Editing an antibody Fv against an Arc family DNA-binding protein

The target is an Arc family DNA-binding protein from Acinetobacter johnsonii.

Target sequence: MSSKHLNAQYNLRWPDELKEKIAQSAKEHNRSMNADIVARLEDSFTKHTPDFAITSIIPAYLTGLISKYETQKIVNLSVLSKIEATSDESSIKFLKKEIERCEILLSEMHVLLKHFKSVYKLEDEKKAP

Starting Fv, with the heavy chain (HC) and light chain (LC) each numbered sequentially: VH: EVQLVESGGGLVQPGGSLRLSCAASGFDIDDYYMHWVRQAPGKGLEWVARISALLDDTRYADSVKGRFTISADTSKNTAYLQMNSLRAEDTAVYYCSRGDYNYPNVLDVWGQGTLVTVSS VL: DIQMTQSPSSLSASVGDRVTITCRASQDIFNFLAWYQQKPGKAPKLLIYSASTLQSGVPSRFSGSRSGTDFTLTISSLQPEDFATYYCQQTFPGPTTFGQGTKVEIK

The predicted pose of the binder on its target:
Amino acid sequence: MSSKHLNAQYNLRWPDELKEKIAQSAKEHNRSMNADIVARLEDSFTKHTPDFAITSIIPAYLTGLISKYETQKIVNLSVLSKIEATSDESSIKFLKKEIERCEILLSEMHVLLKHFKSVYKLEDEKKAP
Amino acid sequence: EVQLVESGGGLVQPGGSLRLSCAASGFDIDDYYMHWVRQAPGKGLEWVARISALLDDTRYADSVKGRFTISADTSKNTAYLQMNSLRAEDTAVYYCSRGDYNYPNVLDVWGQGTLVTVSS
Amino acid sequence: DIQMTQSPSSLSASVGDRVTITCRASQDIFNFLAWYQQKPGKAPKLLIYSASTLQSGVPSRFSGSRSGTDFTLTISSLQPEDFATYYCQQTFPGPTTFGQGTKVEIK
């Protein structure tokens, strides 16, 4: 005749520092060390949502900067188009360098935006297991 | 090797629907604008739509707005064109192409094209 | 919508000729212009972007220039492989448009 309830057991060897951390955590949560360990292990398998600042604010800020430098590039091209035949070589060279700077910054910001979106994807998947 | 391969073309009746696919290899479509460009038999090139999956940005030609939907699945590295309410004037070879983010409308790589025929 | 008026619609030329194709934009598009070559049954191939920048792998006999809203593709010495249809494209941010095309034929 099998018993009604069976609990799995495992003899865990662990660093003394970790034991003290768990003991403190169990005290703070008003529960036994065993209950705290089980709760933390179960939580480790729980999916969580990435922080709102990381998933929303930073990508929105980068998208805004991309839009700003796209506009600045067009403005500089418009000015260059109007003055290219009549202004000194130094002024034209300056505008051409500013246009190039906008292009470099845009390329770097697209790379950065892609990295942040990749990190959000990884954080979301990490919480899932 | 950078490559684009279109598929899903065929014969369809007016008012019908068709979905085109553009499978990319040799690059990540998340790094580019993906475009559809069509060419009616014996006619010139007509831009249809573009998408940036990274920027969540889509644009359509007026001739297809409300009927066509461009989309991307970055996990499959594939862009799509859903064509609804098809008309005879939509008959064309449909090309997929890409544009760098510094040159979004400069189309540096093209697929072979897929033929869509809209005929009753 | 930005209209691109391309001319001529066709031309006949001999190997070794200098060939000039023009495109006019209906409004200022700065240097946002590309040129493409298309052979029968093939996809277009990018030749020039930013009005005058040669795409990698394109022969130096191809060149582009801009004067205001007028853009020119020049083939300095036409080769047998250059018989094709050529398209200009305004690449200004937003919806993009092509010219009608110029067919270059052997004569």
């Amino acid at each position: 005749m099998s018993s009604k309830h069976l609990n799995a057991q495992y003899n865990l060897r662990w660093p003394d520092e970790l034991k003290e951390k768990i003991a403190q955590s169990a005290k703070e949560h008003n529960r036994s060390m065993n209950a705290d360990i089980v709760a933390r292990l179960e939580d480790s398998f729980t999916k969580h949502t990435p922080d709102f600042a990381i998933t929303s604010i930073i990508p929105a800020y980068l998208t805004g900067l991309i839009s700003k430098y796209e506009t600045q590039k067009i403005v500089n091209l418009s000015v260059l188009s109007k003055i290219e035949a009549t202004s000194d070589e130094s002024s034209i060279k300056f505008l051409k360098k500013e246009i190039e700077r906008c292009e470099i910054l845009l390329s770097e910001m697209h790379v950065l935006l892609k990295h942040f979106k990749s990190v959000y994807k990884l954080e979301d998947e990490k919480k899932a297991p | 090797e950078v490559q684009l391969v279109e598929s899903g073309g065929g014969l369809v009746q007016p008012g019908g629907s068709l979905r085109l696919s553009c499978a990319a290899s040799g690059f990540d479509i998340d790094d580019y604008y993906m475009h559809w460009v069509r060419q009616a038999p014996g006619k010139g090139l007509e831009w249809v739509a573009r998408i940036s999956a990274l920027l969540d940005d889509t644009r359509y030609a007026d001739s297809v707005k409300g009927r066509f939907t461009i989309s991307a699945d970055t996990s499959k590295n594939t862009a799509y064109l859903q064509m609804n309410s098809l008309r005879a004037e939509d008959t064309a070879v449909y090309y997929c192409s890409r544009g760098d983010y510094n040159y979004p409308n400069v189309l540096d790589v093209w697929g072979q094209g897929t033929l869509v025929t809209v005929s009753s | 919508d930005i209209q691109m008026t391309q001319s001529p619609s066709s031309l006949s030329a001999s190997v070794g000729d200098r060939v000039t194709i023009t495109c006019r934009a209906s409004q200022d598009i700065f240097n946002f212009l590309a040129w493409y070559q298309q052979k029968p049954g093939k996809a277009p191939k990018l030749l020039i972007y930013s009005a005058s920048t040669l795409q990698s792998g394109v022969p130096s006999r191809f060149s582009g220039s801009r004067s205001g809203t007028d853009f020119t593709l020049t083939i300095s010495s036409l080769q047998p492989e250059d018989f094709a249809t050529y398209y200009c494209q305004q690449t200004f941010p937003g919806p993009t448009t092509f010219g009608q095309g110029t067919k270059v034929e052997i004569k």

Every structure and binding outcome here is a computational prediction, not a measurement.

Step 1. What does HC D31Q, in CDR-H1, do to the starting design, our first reference?

Result: It is predicted to weaken binding. HC Asp31 lies against target Lys114 and forms a salt bridge with it, whereas the variant cannot be placed reliably on the target. Glutamine is polar but uncharged, so the loss of the charge pair is a likely cause.

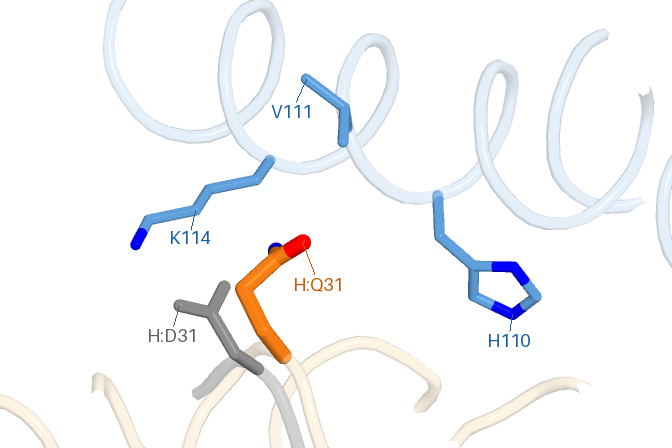
HC D31Q, with the old side chain in gray, the new one in orange, and target His110, Val111 and Lys114 in blue. These views use one predicted model apiece and draw its polar contacts as dashes; the text counts only contacts that most of the models share.

Step 2. How does HC D30R in CDR-H1 fare together with HC L54T in CDR-H2?

Result: The modelled interaction gets much weaker. In the reference, HC Asp30 grazes target Lys114, while HC Leu54 rests on target Leu113 and Lys114 and makes a backbone hydrogen bond to Lys117. No dependable binding mode emerges for the variant. Arginine may repel the lysine and threonine offers less nonpolar surface, but their effects cannot be separated.

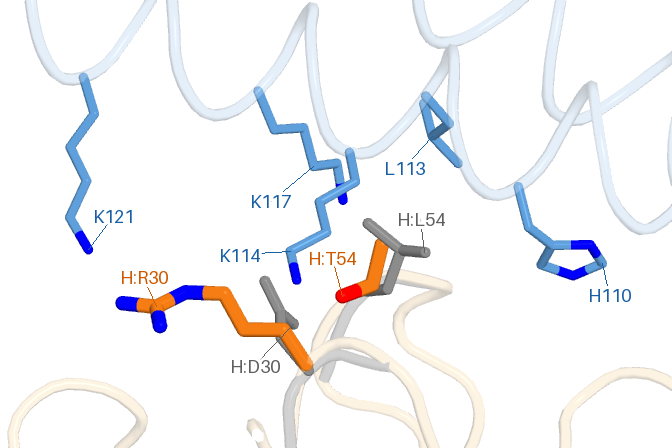
HC D30R and L54T, overlaid on the reference pose, with target Leu113, Lys114 and Lys117.

Step 3. What follows from LC F30I and F32A in CDR-L1?

Result: The pair is predicted to be deleterious. Both phenylalanines cover target Leu77, and LC Phe30 also meets target Ser78 and Ser81. The variant's placement is uncertain, but removing both rings may leave too little hydrophobic cover for that leucine.

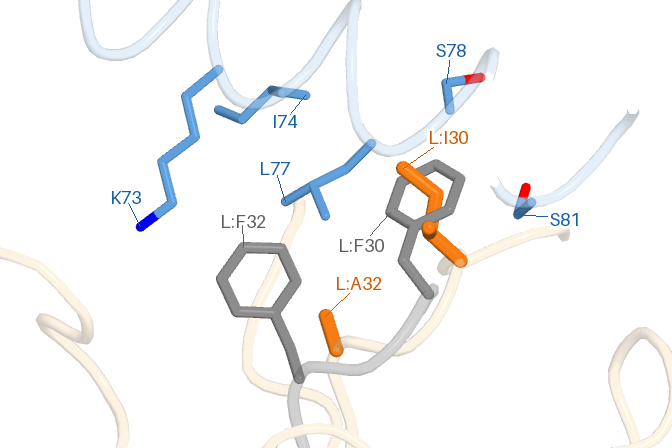
LC F30I and F32A with target Leu77, Ser78 and Ser81.

Step 4. What if HC D56Q in CDR-H2 accompanies HC Y103R in CDR-H3?

Result: Binding is predicted to weaken. HC Asp56 forms a salt bridge with target Lys117, and HC Tyr103 only brushes target Glu103. Arginine could in principle pair with that glutamate, but the variant yields no trustworthy geometry, and either edit could be responsible.

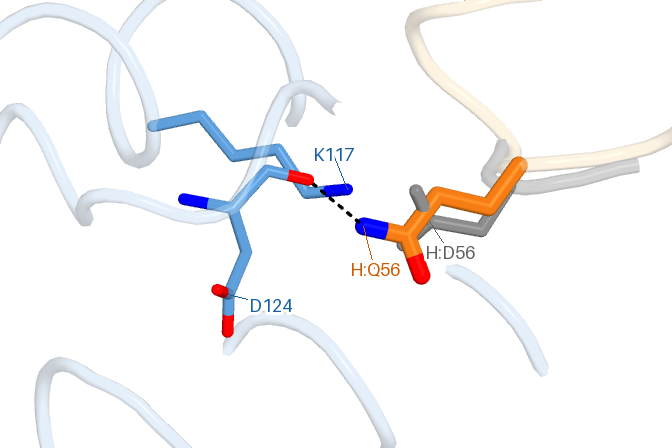
HC D56Q with target Lys117 and Asp124.

Step 5. How does the design respond to HC D31L with HC L54Y?

Result: These edits are predicted to be strongly deleterious. Both original residues contact target Lys114, and the variant finds no convincing fit. Leucine cannot make the salt bridge of HC Asp31, and tyrosine may be too bulky for the space HC Leu54 fills. With steps 1 and 2, this suggests a sensitive patch around target Lys114.

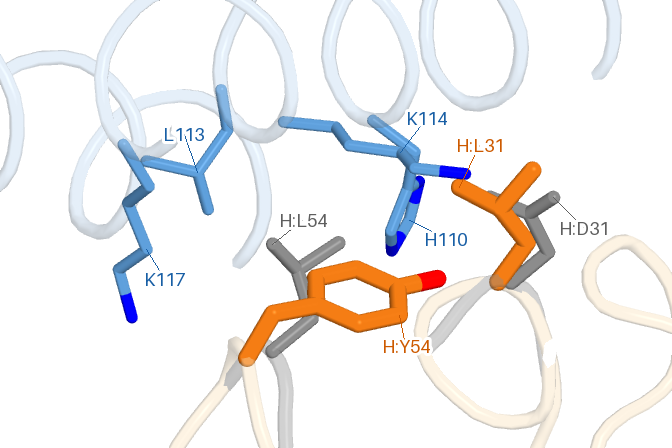
HC D31L and L54Y, overlaid on the reference pose, with target Leu113, Lys114 and Lys117.

Step 6. What is the effect of LC P93A in CDR-L3?

Result: The modelled interaction gets weaker. LC Pro93 sits against target Ile74, while the alanine's contacts cannot be established. Proline supplies nonpolar surface and restricts the backbone, so the edit may cost packing, loop shape or both.

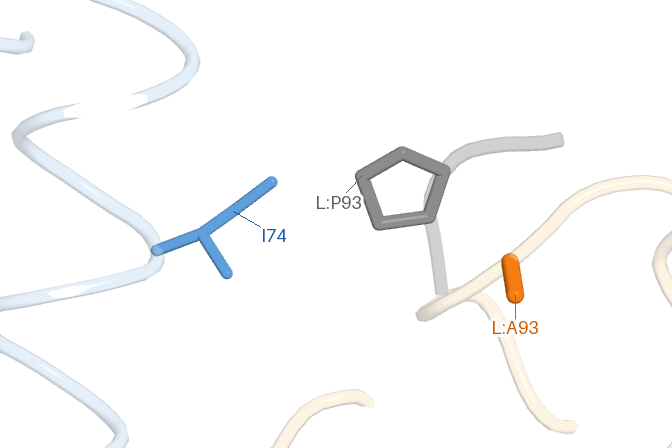
LC P93A, overlaid on the reference pose, with target Ile74.

Step 7. What happens with two alanines, HC G99A in CDR-H3 and LC F30A?

Result: They are predicted to strengthen binding, and both enter the reference. HC residue 99 has no consistent target contact before or after. LC Ala30 only skims target Leu77, Ser78 and Ser81, where the ring used to pack.

Elsewhere, HC Leu55 moves from target His110 to Ile66, HC Asn102 trades a hydrogen bond to the target Glu103 backbone for one to Lys73, and LC Arg66 gains one to the target Ser81 backbone. This resettling may explain the gain, though neither edit can be credited alone. Since LC Phe30 appears dispensable, LC F32A becomes the likelier culprit in step 3.

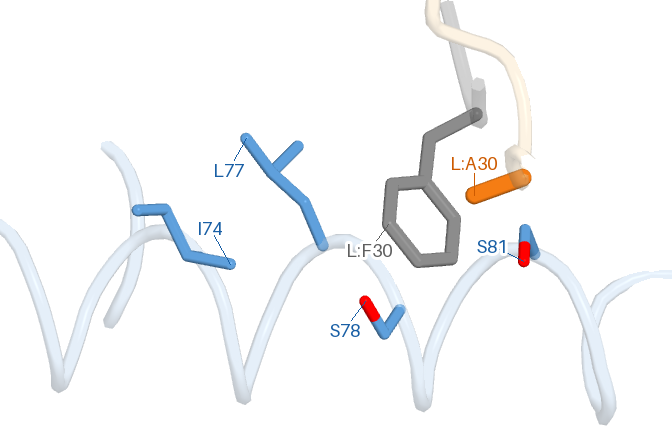
LC F30A with target Leu77, Ser78 and Ser81.

Step 8. What does LC N31Y do in CDR-L1?

Result: The edit is predicted to be beneficial and is carried forward. LC Asn31 hardly reaches target Ser81 and Glu84. The longer tyrosine lays its ring against target Leu80 and Ser81 and hydrogen bonds to Glu84, suiting a surface that is part nonpolar and part charged. HC Asn102 also switches a hydrogen bond from target Lys73 to Ser107.

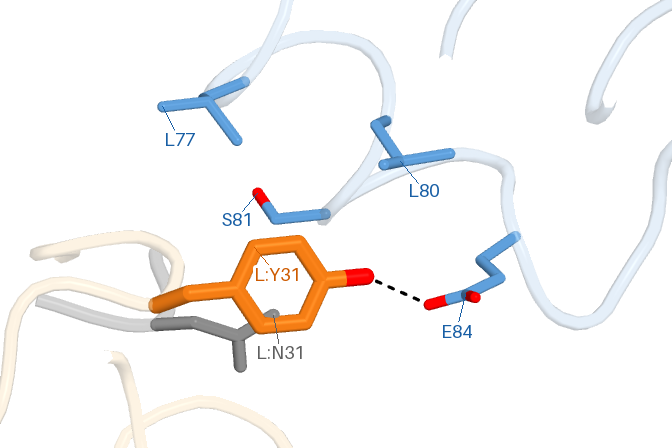
LC N31Y with target Leu80, Ser81 and Glu84.

Step 9. How does LC Y31L compare with this new reference?

Result: The modelled interaction gets far weaker. Leucine still contacts target Leu80 and Ser81, but the hydrogen bond to Glu84 disappears and the binder shifts on the target. Hydrophobic contact alone seems insufficient here.

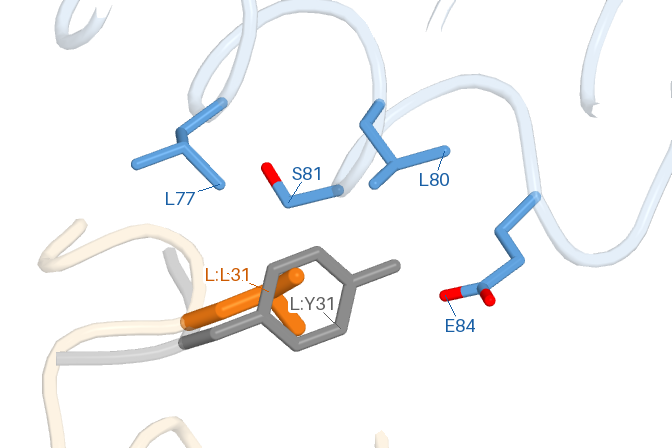
LC Y31L with target Leu80, Ser81 and Glu84.

Step 10. What about LC Y31W combined with HC Y33R in CDR-H1?

Result: The combination is predicted to weaken binding. Tryptophan lies against target Leu80, Ser81 and Glu84 but lacks tyrosine's hydrogen bond. HC Arg33 forms a salt bridge with target Glu70, where HC Tyr33 had no lasting contact, and HC Thr74 gains a hydrogen bond to target Lys121. However, HC Asn102 loses its packing against target Glu103 and its bond to Ser107. The losses apparently outweigh the new contacts.

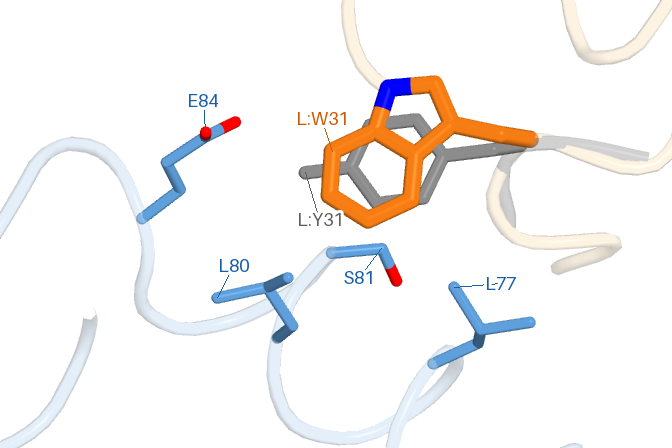
LC Y31W with target Leu80, Ser81 and Glu84.

Step 11. And if LC Y31W comes with HC Y103F and, in CDR-L3, LC F92L?

Result: A large weakening of binding is predicted. HC Tyr103 and LC Phe92 make only glancing contact with target Glu103 and Ser78, respectively, and the variant has no reliable arrangement to inspect. Losing LC Tyr31 is the common thread with steps 9 and 10, although the other edits may contribute.

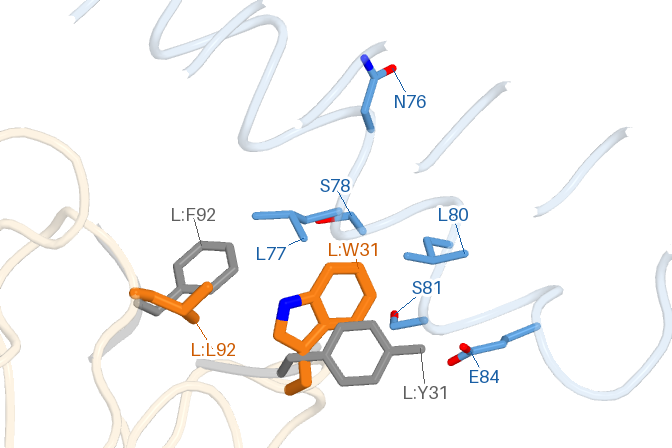
LC Y31W and F92L, overlaid on the reference pose, with target Ser78, Leu80, Ser81 and Glu84.

Step 12. What do HC D56K, HC N102Y and LC Y31A do together?

Result: They are predicted to be highly deleterious. The variant's contacts are unresolved, but each edit has a plausible cost. Lysine puts a like charge near target Lys117, and alanine removes the ring and hydroxyl of LC Tyr31. In CDR-H3, a bulky ring replaces HC Asn102, which fits among target Lys73, Glu103 and Ser107.

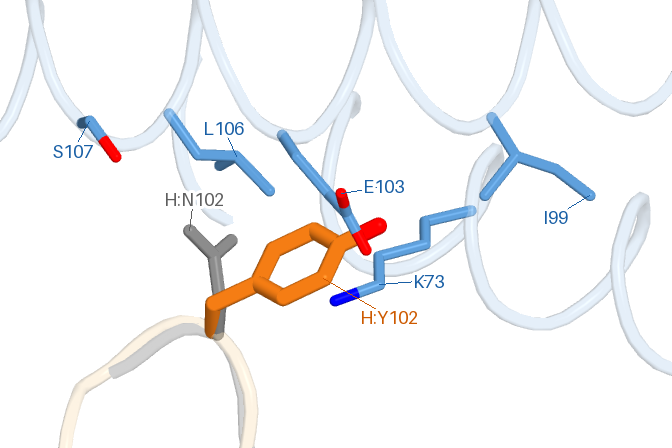
HC N102Y, overlaid on the reference pose, with target Lys73, Glu103 and Ser107.

Step 13. What does HC D56W do on its own?

Result: It is predicted to be neutral, and the reference stands. The salt bridge to target Lys117 gives way to tryptophan packing against target Glu125, while HC Asp30 settles onto target Lys114. Either the bridge contributes little or the new contacts make up for it.

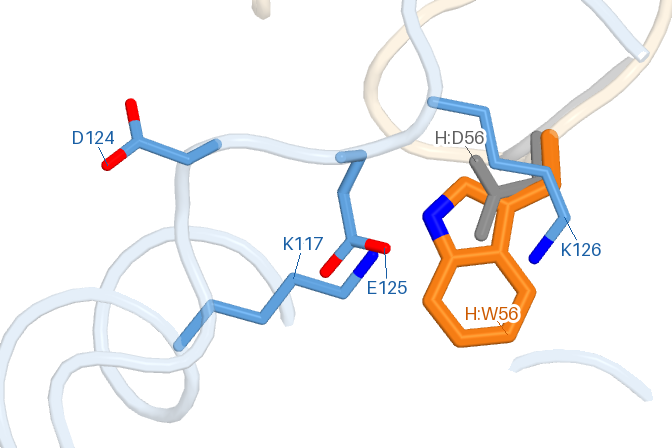
HC D56W with target Lys117 and Glu125.

Step 14. How do HC Y33T, HC D56I and LC F32W fare?

Result: The modelled interaction stays about the same, and none is kept. HC residue 33 still has no stable target contact, HC Ile56 merely grazes target Lys117, and HC Asp30 again meets target Lys114. LC Trp32 covers target Leu77 as phenylalanine does, suggesting that either aromatic serves.

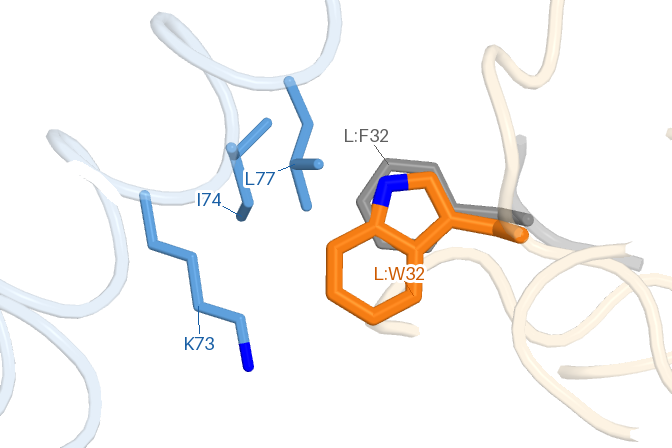
LC F32W with target Lys73, Ile74 and Leu77.

Step 15. What comes of HC I29V in CDR-H1, HC Y101I in CDR-H3 and LC F92G?

Result: The modelled interaction gets stronger, and all three join the reference. Where HC Tyr101 leans on target His110, isoleucine contacts Leu106, Ser107 and His110. HC residue 29 makes no steady contact in either form, LC Gly92 gives up a faint touch on target Ser78, and HC Tyr33 gains a hydrogen bond to target Glu70. A closer fit of the branched isoleucine against the helix is a plausible explanation, but that edit is not tested alone.

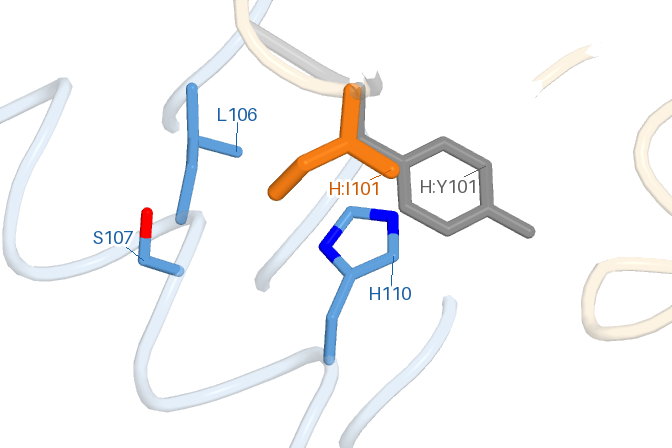
HC Y101I with target Leu106, Ser107 and His110.

The best design overall carries HC I29V, G99A and Y101I with LC F30A, N31Y and F92G. It is predicted to bind far more strongly than the start, with moderate confidence in the modelled interface.

Final sequence: VH: EVQLVESGGGLVQPGGSLRLSCAASGFDVDDYYMHWVRQAPGKGLEWVARISALLDDTRYADSVKGRFTISADTSKNTAYLQMNSLRAEDTAVYYCSRADINYPNVLDVWGQGTLVTVSS VL: DIQMTQSPSSLSASVGDRVTITCRASQDIAYFLAWYQQKPGKAPKLLIYSASTLQSGVPSRFSGSRSGTDFTLTISSLQPEDFATYYCQQTGPGPTTFGQGTKVEIK

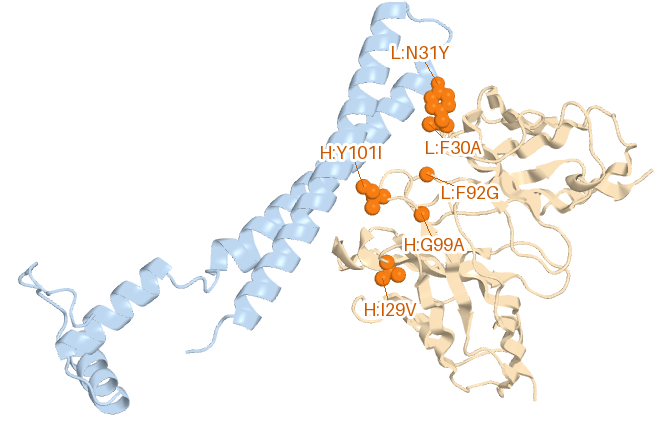
The final complex, with the target in pale blue, the binder in pale orange and the side chains that differ from the start as orange spheres.

On this largely helical site, the predictions favor tyrosine at LC 31, packing against target Leu80 and Ser81 while hydrogen bonding to Glu84. They also favor an acidic HC 31 facing target Lys114 and proline at LC 93 against target Ile74. Combined edits give less direct support for leucine at HC 54 beside target Leu113, a branched hydrophobic residue at HC 101 near target Leu106, a small hydrogen-bonding residue at HC 102, and an aromatic at LC 32 over target Leu77.

The models tolerate tryptophan or isoleucine at HC 56 and small residues at LC 30 and 92. They disfavor replacing LC Tyr31, removing negative charge beside target Lys114, and stripping both phenylalanines from the starting CDR-L1.